A surface crowded with charged and amide side chains is hard to bind, because each polar group that a binder buries needs a partner to replace the water it loses, and there is little hydrophobic area to offset the cost. The site studied here, on a methylphosphotriester-DNA–protein-cysteine S-methyltransferase from Eubacteriales, posed this problem across its helices and loops. The binder was an antibody Fv, numbered sequentially along each chain. All structures were models, and every binding outcome was a prediction drawn from them rather than a measurement.

Target sequence: MKMNEQEKMLAIQNRDTSYDGKFIYGVKTTKIICRPGCPAKVPLEKNIMFFDTIEEAIEKGYRPCKRCKPKFVHQSQEEK

Starting design: VH: EVQLVESGGGLIQPGGSLRLSCAASGLPLRLLVMHWVRQAPGKGLEWVSVLLMLGPTHYADSVKGRFTISRNNSKNTLYLQMNSLRAEDTAIYYCARKFNGAFDSWGQGTLVTVSS VL: DIQMTQSPSSVSASVGDRVTITCRASQGISDNLAWYQQKPGKAPQLLIYAADTLQSGVPPRFSGSGSGTDFTLTITSLQPEDFASYYCQQYTGDYPWTFGGGTKVEIK

In the starting model, the heavy chain covered the target from E7 to K22, while the light chain met target R15, K41 and R67. Each candidate was made from the working design, the best so far, and compared with it.

The first candidate combined heavy L54I, N100T and G101Y, and predicted affinity fell sharply. Heavy L54 had rested against target S18, Y19 and K22, while heavy N100 had a backbone hydrogen bond to target Q13. Tyrosine may have crowded the space beside target Q13 and R15, but no reliable pose emerged to test this.

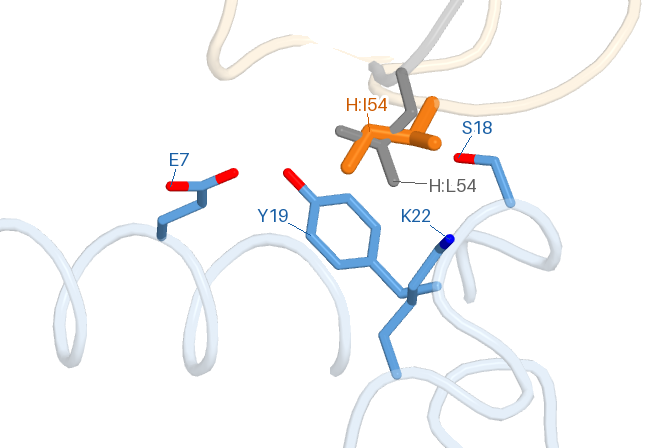
Heavy L54I, overlaid on the earlier pose near target S18, Y19 and K22, with the old side chain gray, the new one orange and target residues blue. Dashes in these pictures mark polar contacts in a single prediction; the discussion ignores those that don't recur across predictions.

Heavy L31I with light S30M and D31P was expected to reduce affinity greatly. Heavy L31 had touched target E7 and L10, and light S30 had hydrogen-bonded to target R67. Methionine lacks that hydroxyl and proline restricts a loop, although the uncertain model left the cause open.

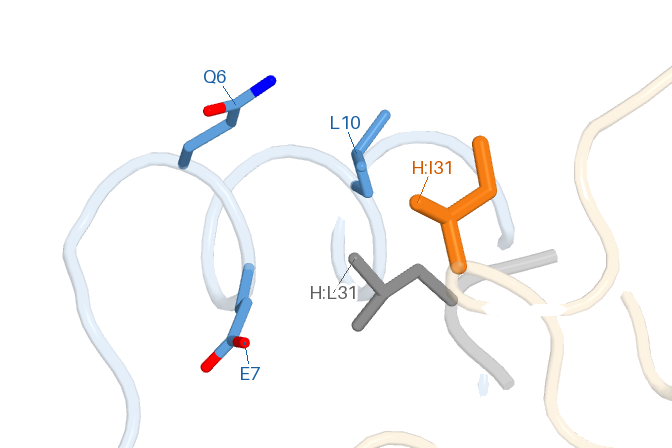
Heavy L31I beside target E7 and L10.

Heavy M53Q, tested alone, was predicted to be very harmful. The methionine in CDR-H2 had nestled among target L10, A11, D16 and Y19. Burying an amide there may have been costly, but the glutamine could not be placed reliably.

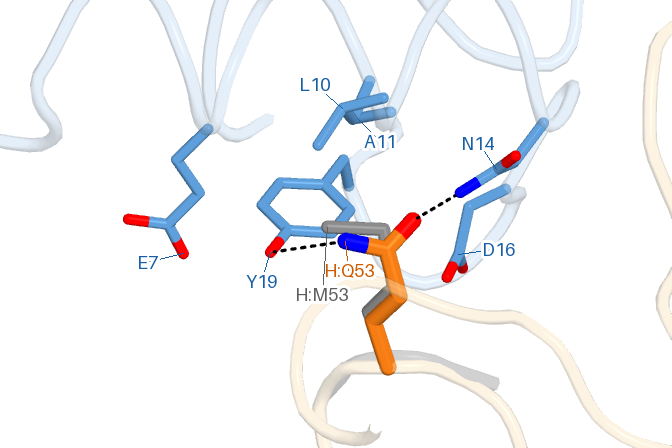
Heavy M53Q among target L10, A11, N14, D16 and Y19.

With heavy L32F and L52I and light T53G, the modelled interaction became much weaker, and no dependable pose was found. Heavy L52 had lain against target D16 and S18, whereas the other two positions only grazed the target. Altered loop shape was one possible cause.

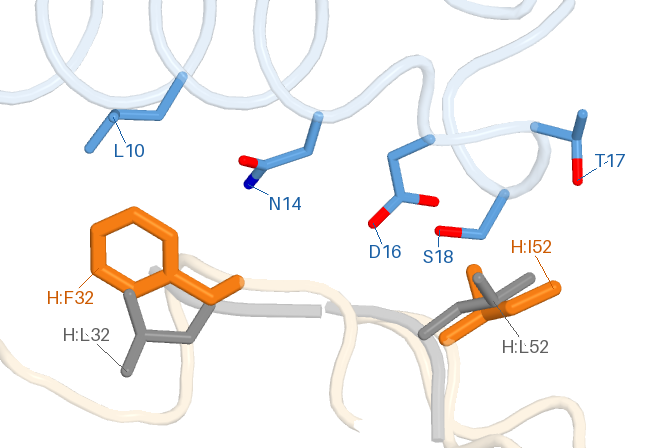
Heavy L52I and L32F, overlaid on the earlier pose near target N14, D16 and S18.

Heavy M53Q, this time with heavy K98Q and light S30Y, was expected to enhance affinity. Heavy Q53 gave up the contacts with target L10 and A11, but hydrogen-bonded to N14 and Y19 and kept its backbone bond to D16. Heavy Q98 preserved the bond to the target N14 backbone without lysine's charge. Light Y30 leaned against target R67 instead of hydrogen-bonding to it, and light D31 gained a salt bridge to that arginine. Given its result alone, M53Q apparently depended on one or both companions. This candidate became the working design.

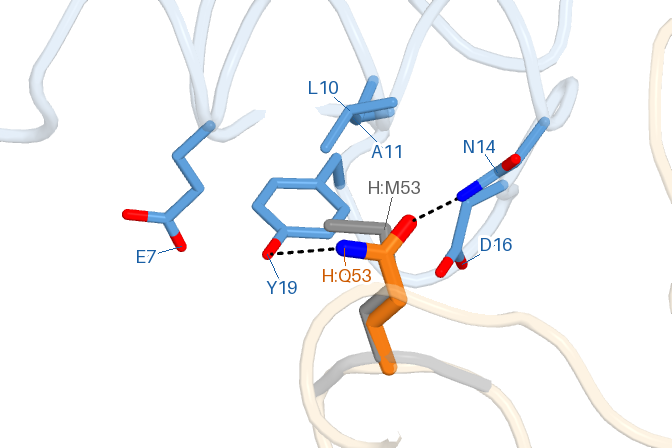
Heavy M53Q with target N14, D16 and Y19 nearby.

Predicted affinity dropped steeply with heavy P56N and light Y30F and N32K. Light N32 had hydrogen-bonded to target R15 and the P39 backbone, so lysine may have put positive charge in an already basic region. Heavy P56 had touched target S18 and light Y30 had touched R67, but the model was too uncertain to show what replaced these contacts.

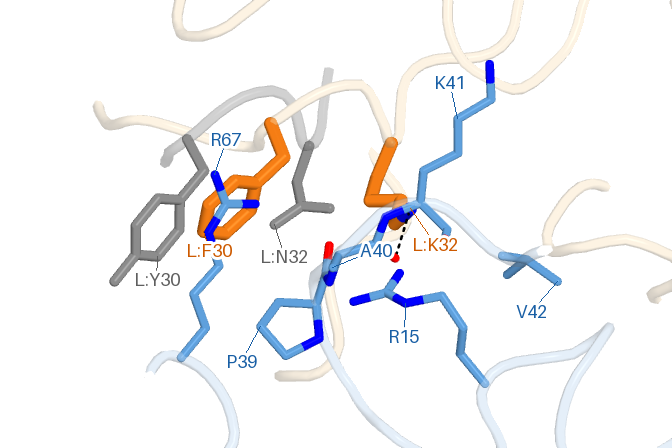
Light N32K and Y30F near target R15, P39, K41 and R67.

Heavy L54E, F99H and N100V were together expected to hurt badly, and gave no trustworthy pose. More polar groups replaced both the leucine against target Y19 and the phenylalanine against target Q13, plausibly costing hydrophobic contact in CDR-H2 and CDR-H3 at once.

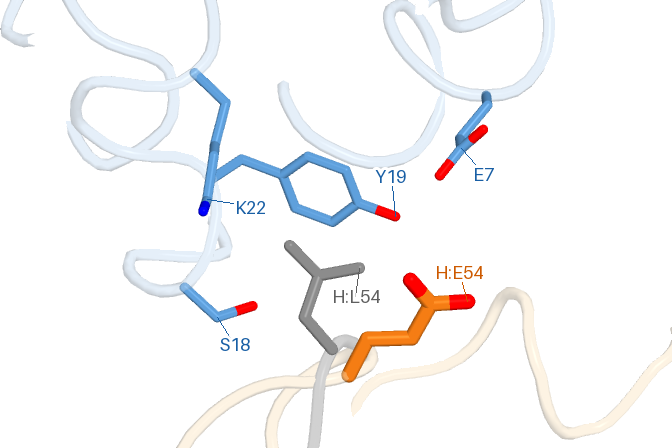
Heavy L54E, overlaid on the earlier pose near target S18, Y19 and K22.

A candidate carrying heavy L31A, L32K and F99A had a far weaker modelled interaction. The alanines removed most of the side chains that had covered target L10 and Q13, and lysine brought a charge near target N14. Lost packing was a reasonable explanation, though the binding geometry remained unresolved.

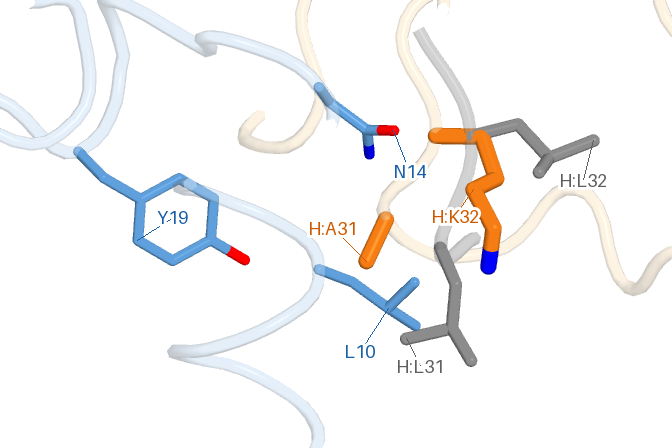
Heavy L31A and L32K, overlaid on the earlier pose near target L10 and N14.

Heavy N100L alone was predicted to be helpful. The backbone hydrogen bond to target Q13 survived, and the leucine added side-chain contact with Q13 and V42. This CDR-H3 position thus appeared able to reach one of the site's few hydrophobic residues. The mutation was carried forward.

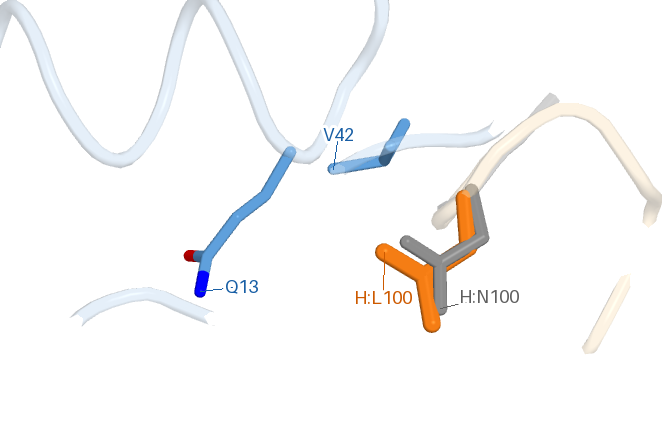
Heavy N100L beside target Q13 and V42.

Light D94K left predicted affinity essentially unchanged. Neither residue at this CDR-L3 position made lasting contact with the target, which probably explained why a charge reversal mattered so little. It was not retained.

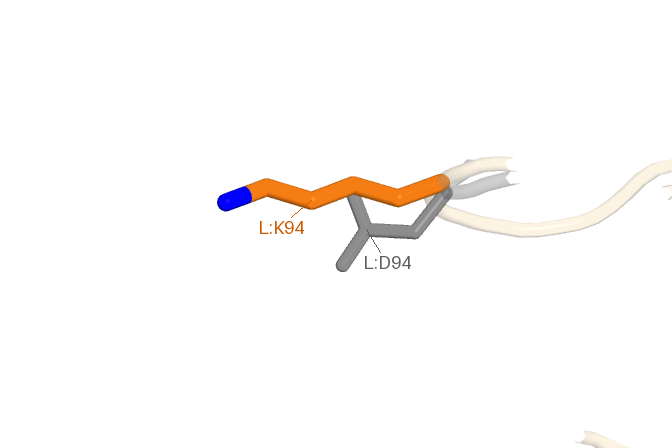
Light D94K, with no target residue close enough to be drawn.

Heavy L52I, R97M and L100I were expected to reduce affinity severely. The leucines had met target D16 and S18, and Q13 and V42, respectively, while heavy R97 only brushed target N14. Isoleucine branches nearer the backbone and may have fitted poorly, but without a credible pose the arginine's loss could not be excluded as the cause.

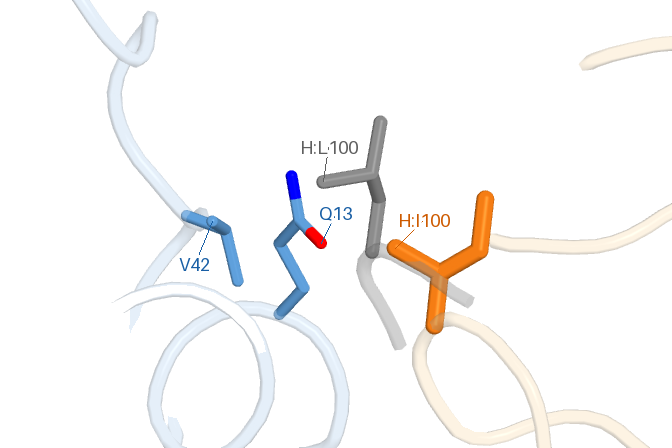
Heavy L100I beside target Q13 and V42.

For heavy L31F and L54E with light Y91S, predicted affinity fell a long way. Heavy F31 kept the leucine's contacts. Heavy E54 gained a hydrogen bond to target Y19 but lost contact with K22, and light S91 kept a backbone bond to target R15 but no longer lay against it. The new bond seemingly did not make up for the lost packing.

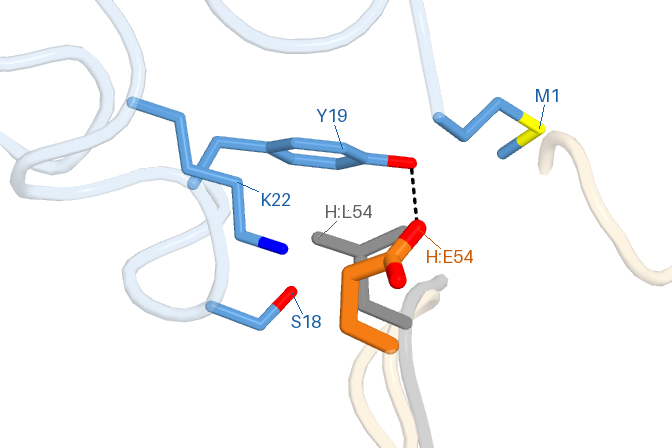
Heavy L54E near target S18, Y19 and K22.

Combining heavy L54Y and F99L with light D31R was predicted to be very harmful. Light D31 had formed the salt bridge to target R67, where a second arginine would be expected to repel. The side chains against target Y19 and Q13 also changed size, and the poorly defined complex did not separate these effects.

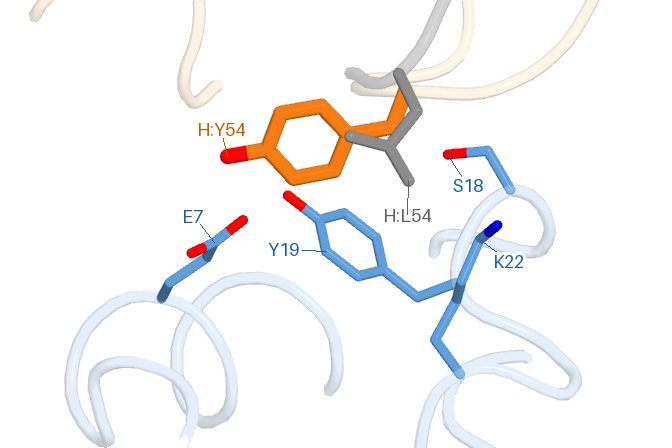
Heavy L54Y, overlaid on the earlier pose near target S18, Y19 and K22.

With heavy L32M and light Y30H and W97F, the modelled interaction grew stronger. Light H30 lay against target R67 as tyrosine had, heavy M32 still only skimmed target N14, and light position 97 remained without steady target contact. The light D31 salt bridge and the light Y91 backbone bond to target R15 both disappeared. The contacts therefore did not explain the gain. All three mutations entered the working design.

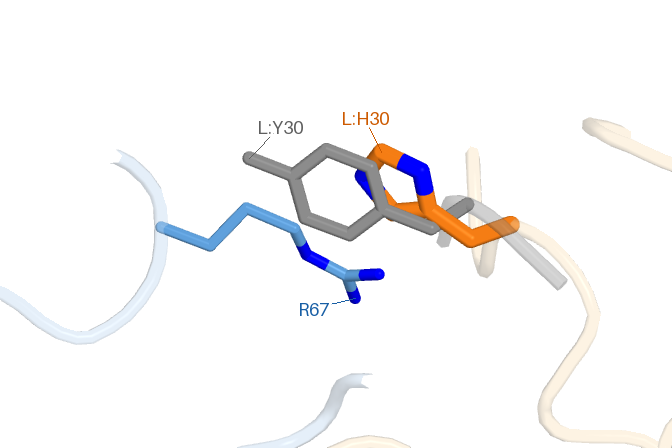
Light Y30H beside target R67.

Heavy L100F was predicted to be harmless but no real advance. Phenylalanine reproduced the backbone bond to target Q13 and the contacts with Q13 and V42, suggesting that leucine already covered the useful surface. Leucine was kept.

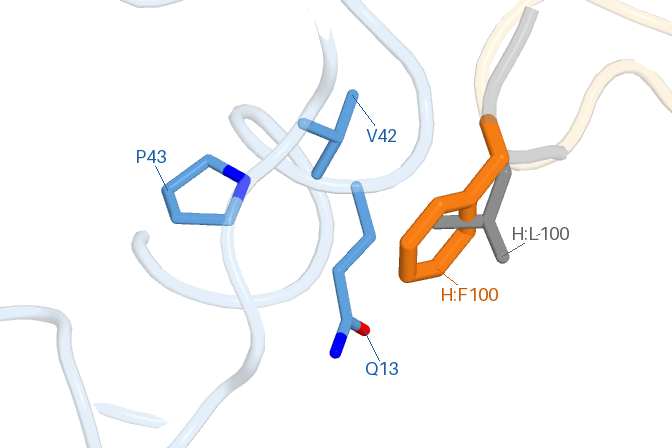
Heavy L100F near target Q13, V42 and P43.

Heavy L52R and L54N with light Y91D were expected to hurt considerably. Heavy R52 hydrogen-bonded to target T17 but left S18, and heavy N54 hydrogen-bonded to target S18 and Y19 but left K22. Light D91 exchanged ring contact for a salt bridge with target R15, while light N32 switched its bond from R15 to R67. These polar pairings may not have repaid the lost packing and displaced water.

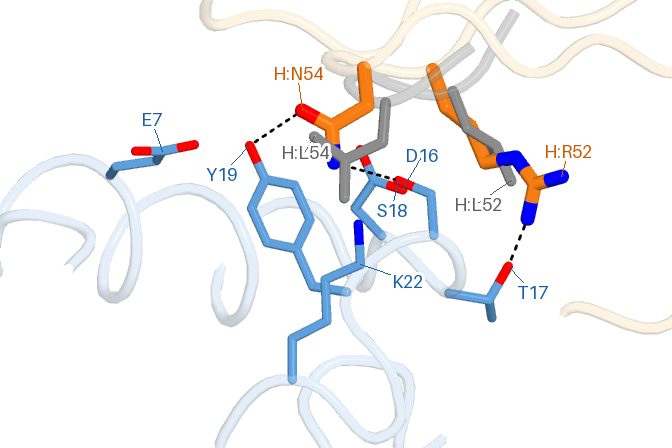
Heavy L54N and L52R near target D16, T17, S18, Y19 and K22.

Heavy L54G and F99L with light H30S lowered predicted affinity drastically. Glycine left no side chain to meet target S18, Y19 and K22, and the rings against target Q13 and R67 were removed. Reduced coverage was a plausible cause, although no pose was firm enough to confirm it.

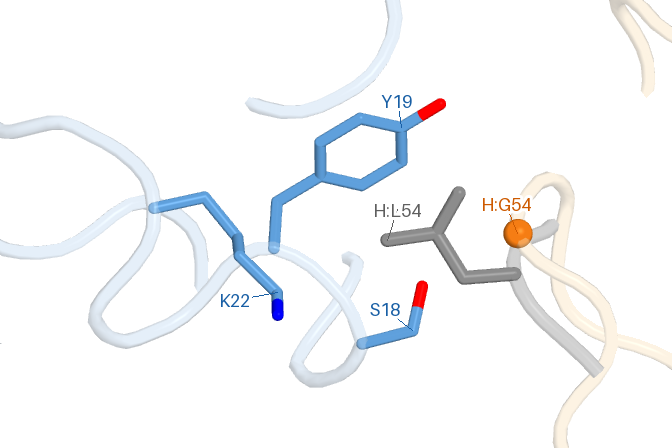
Heavy L54G near target S18, Y19 and K22.

The best design overall carried heavy L32M, M53Q, K98Q and N100L with light S30H and W97F. Its modelled interface was well defined, and its predicted affinity was far above that of the start.

Final design: VH: EVQLVESGGGLIQPGGSLRLSCAASGLPLRLMVMHWVRQAPGKGLEWVSVLLQLGPTHYADSVKGRFTISRNNSKNTLYLQMNSLRAEDTAIYYCARQFLGAFDSWGQGTLVTVSS VL: DIQMTQSPSSVSASVGDRVTITCRASQGIHDNLAWYQQKPGKAPQLLIYAADTLQSGVPPRFSGSGSGTDFTLTITSLQPEDFASYYCQQYTGDYPFTFGGGTKVEIK

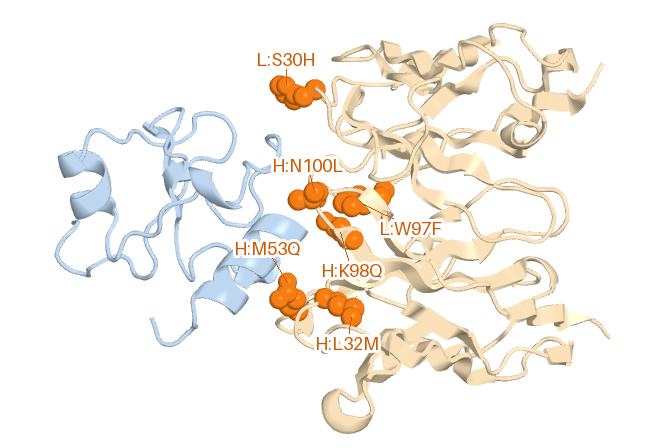
The final complex, with the target pale blue, the binder pale orange and side chains that differ from the start as orange spheres.

On this polar target, the predictions favored hydrophobic side chains surrounding a set of hydrogen bonds, many involving the backbone. Heavy L31 and V33 covered target L10, N14 and D16; heavy L52, L54 and P56 covered D16, S18, Y19 and K22; and heavy F99 covered Q13. The clearest preference was for leucine or phenylalanine at heavy 100, against target Q13 and V42. Glutamine at heavy 53 paired with target N14 and Y19, but was favored only in designs that also had heavy Q98 and a ring at light 30. The basic patch was served by light H30 against target R67, light Y91 and N32 at R15, and light A50 and T53 at K41.

The predictions disfavored candidates that replaced heavy L31, L52, L54 or F99, put a beta-branched residue at heavy 100, added positive charge at light 31 or 32, or traded packing for extra polar bonds. Because those changes were always tested in combination, the warnings applied more firmly to the combinations than to any single mutation.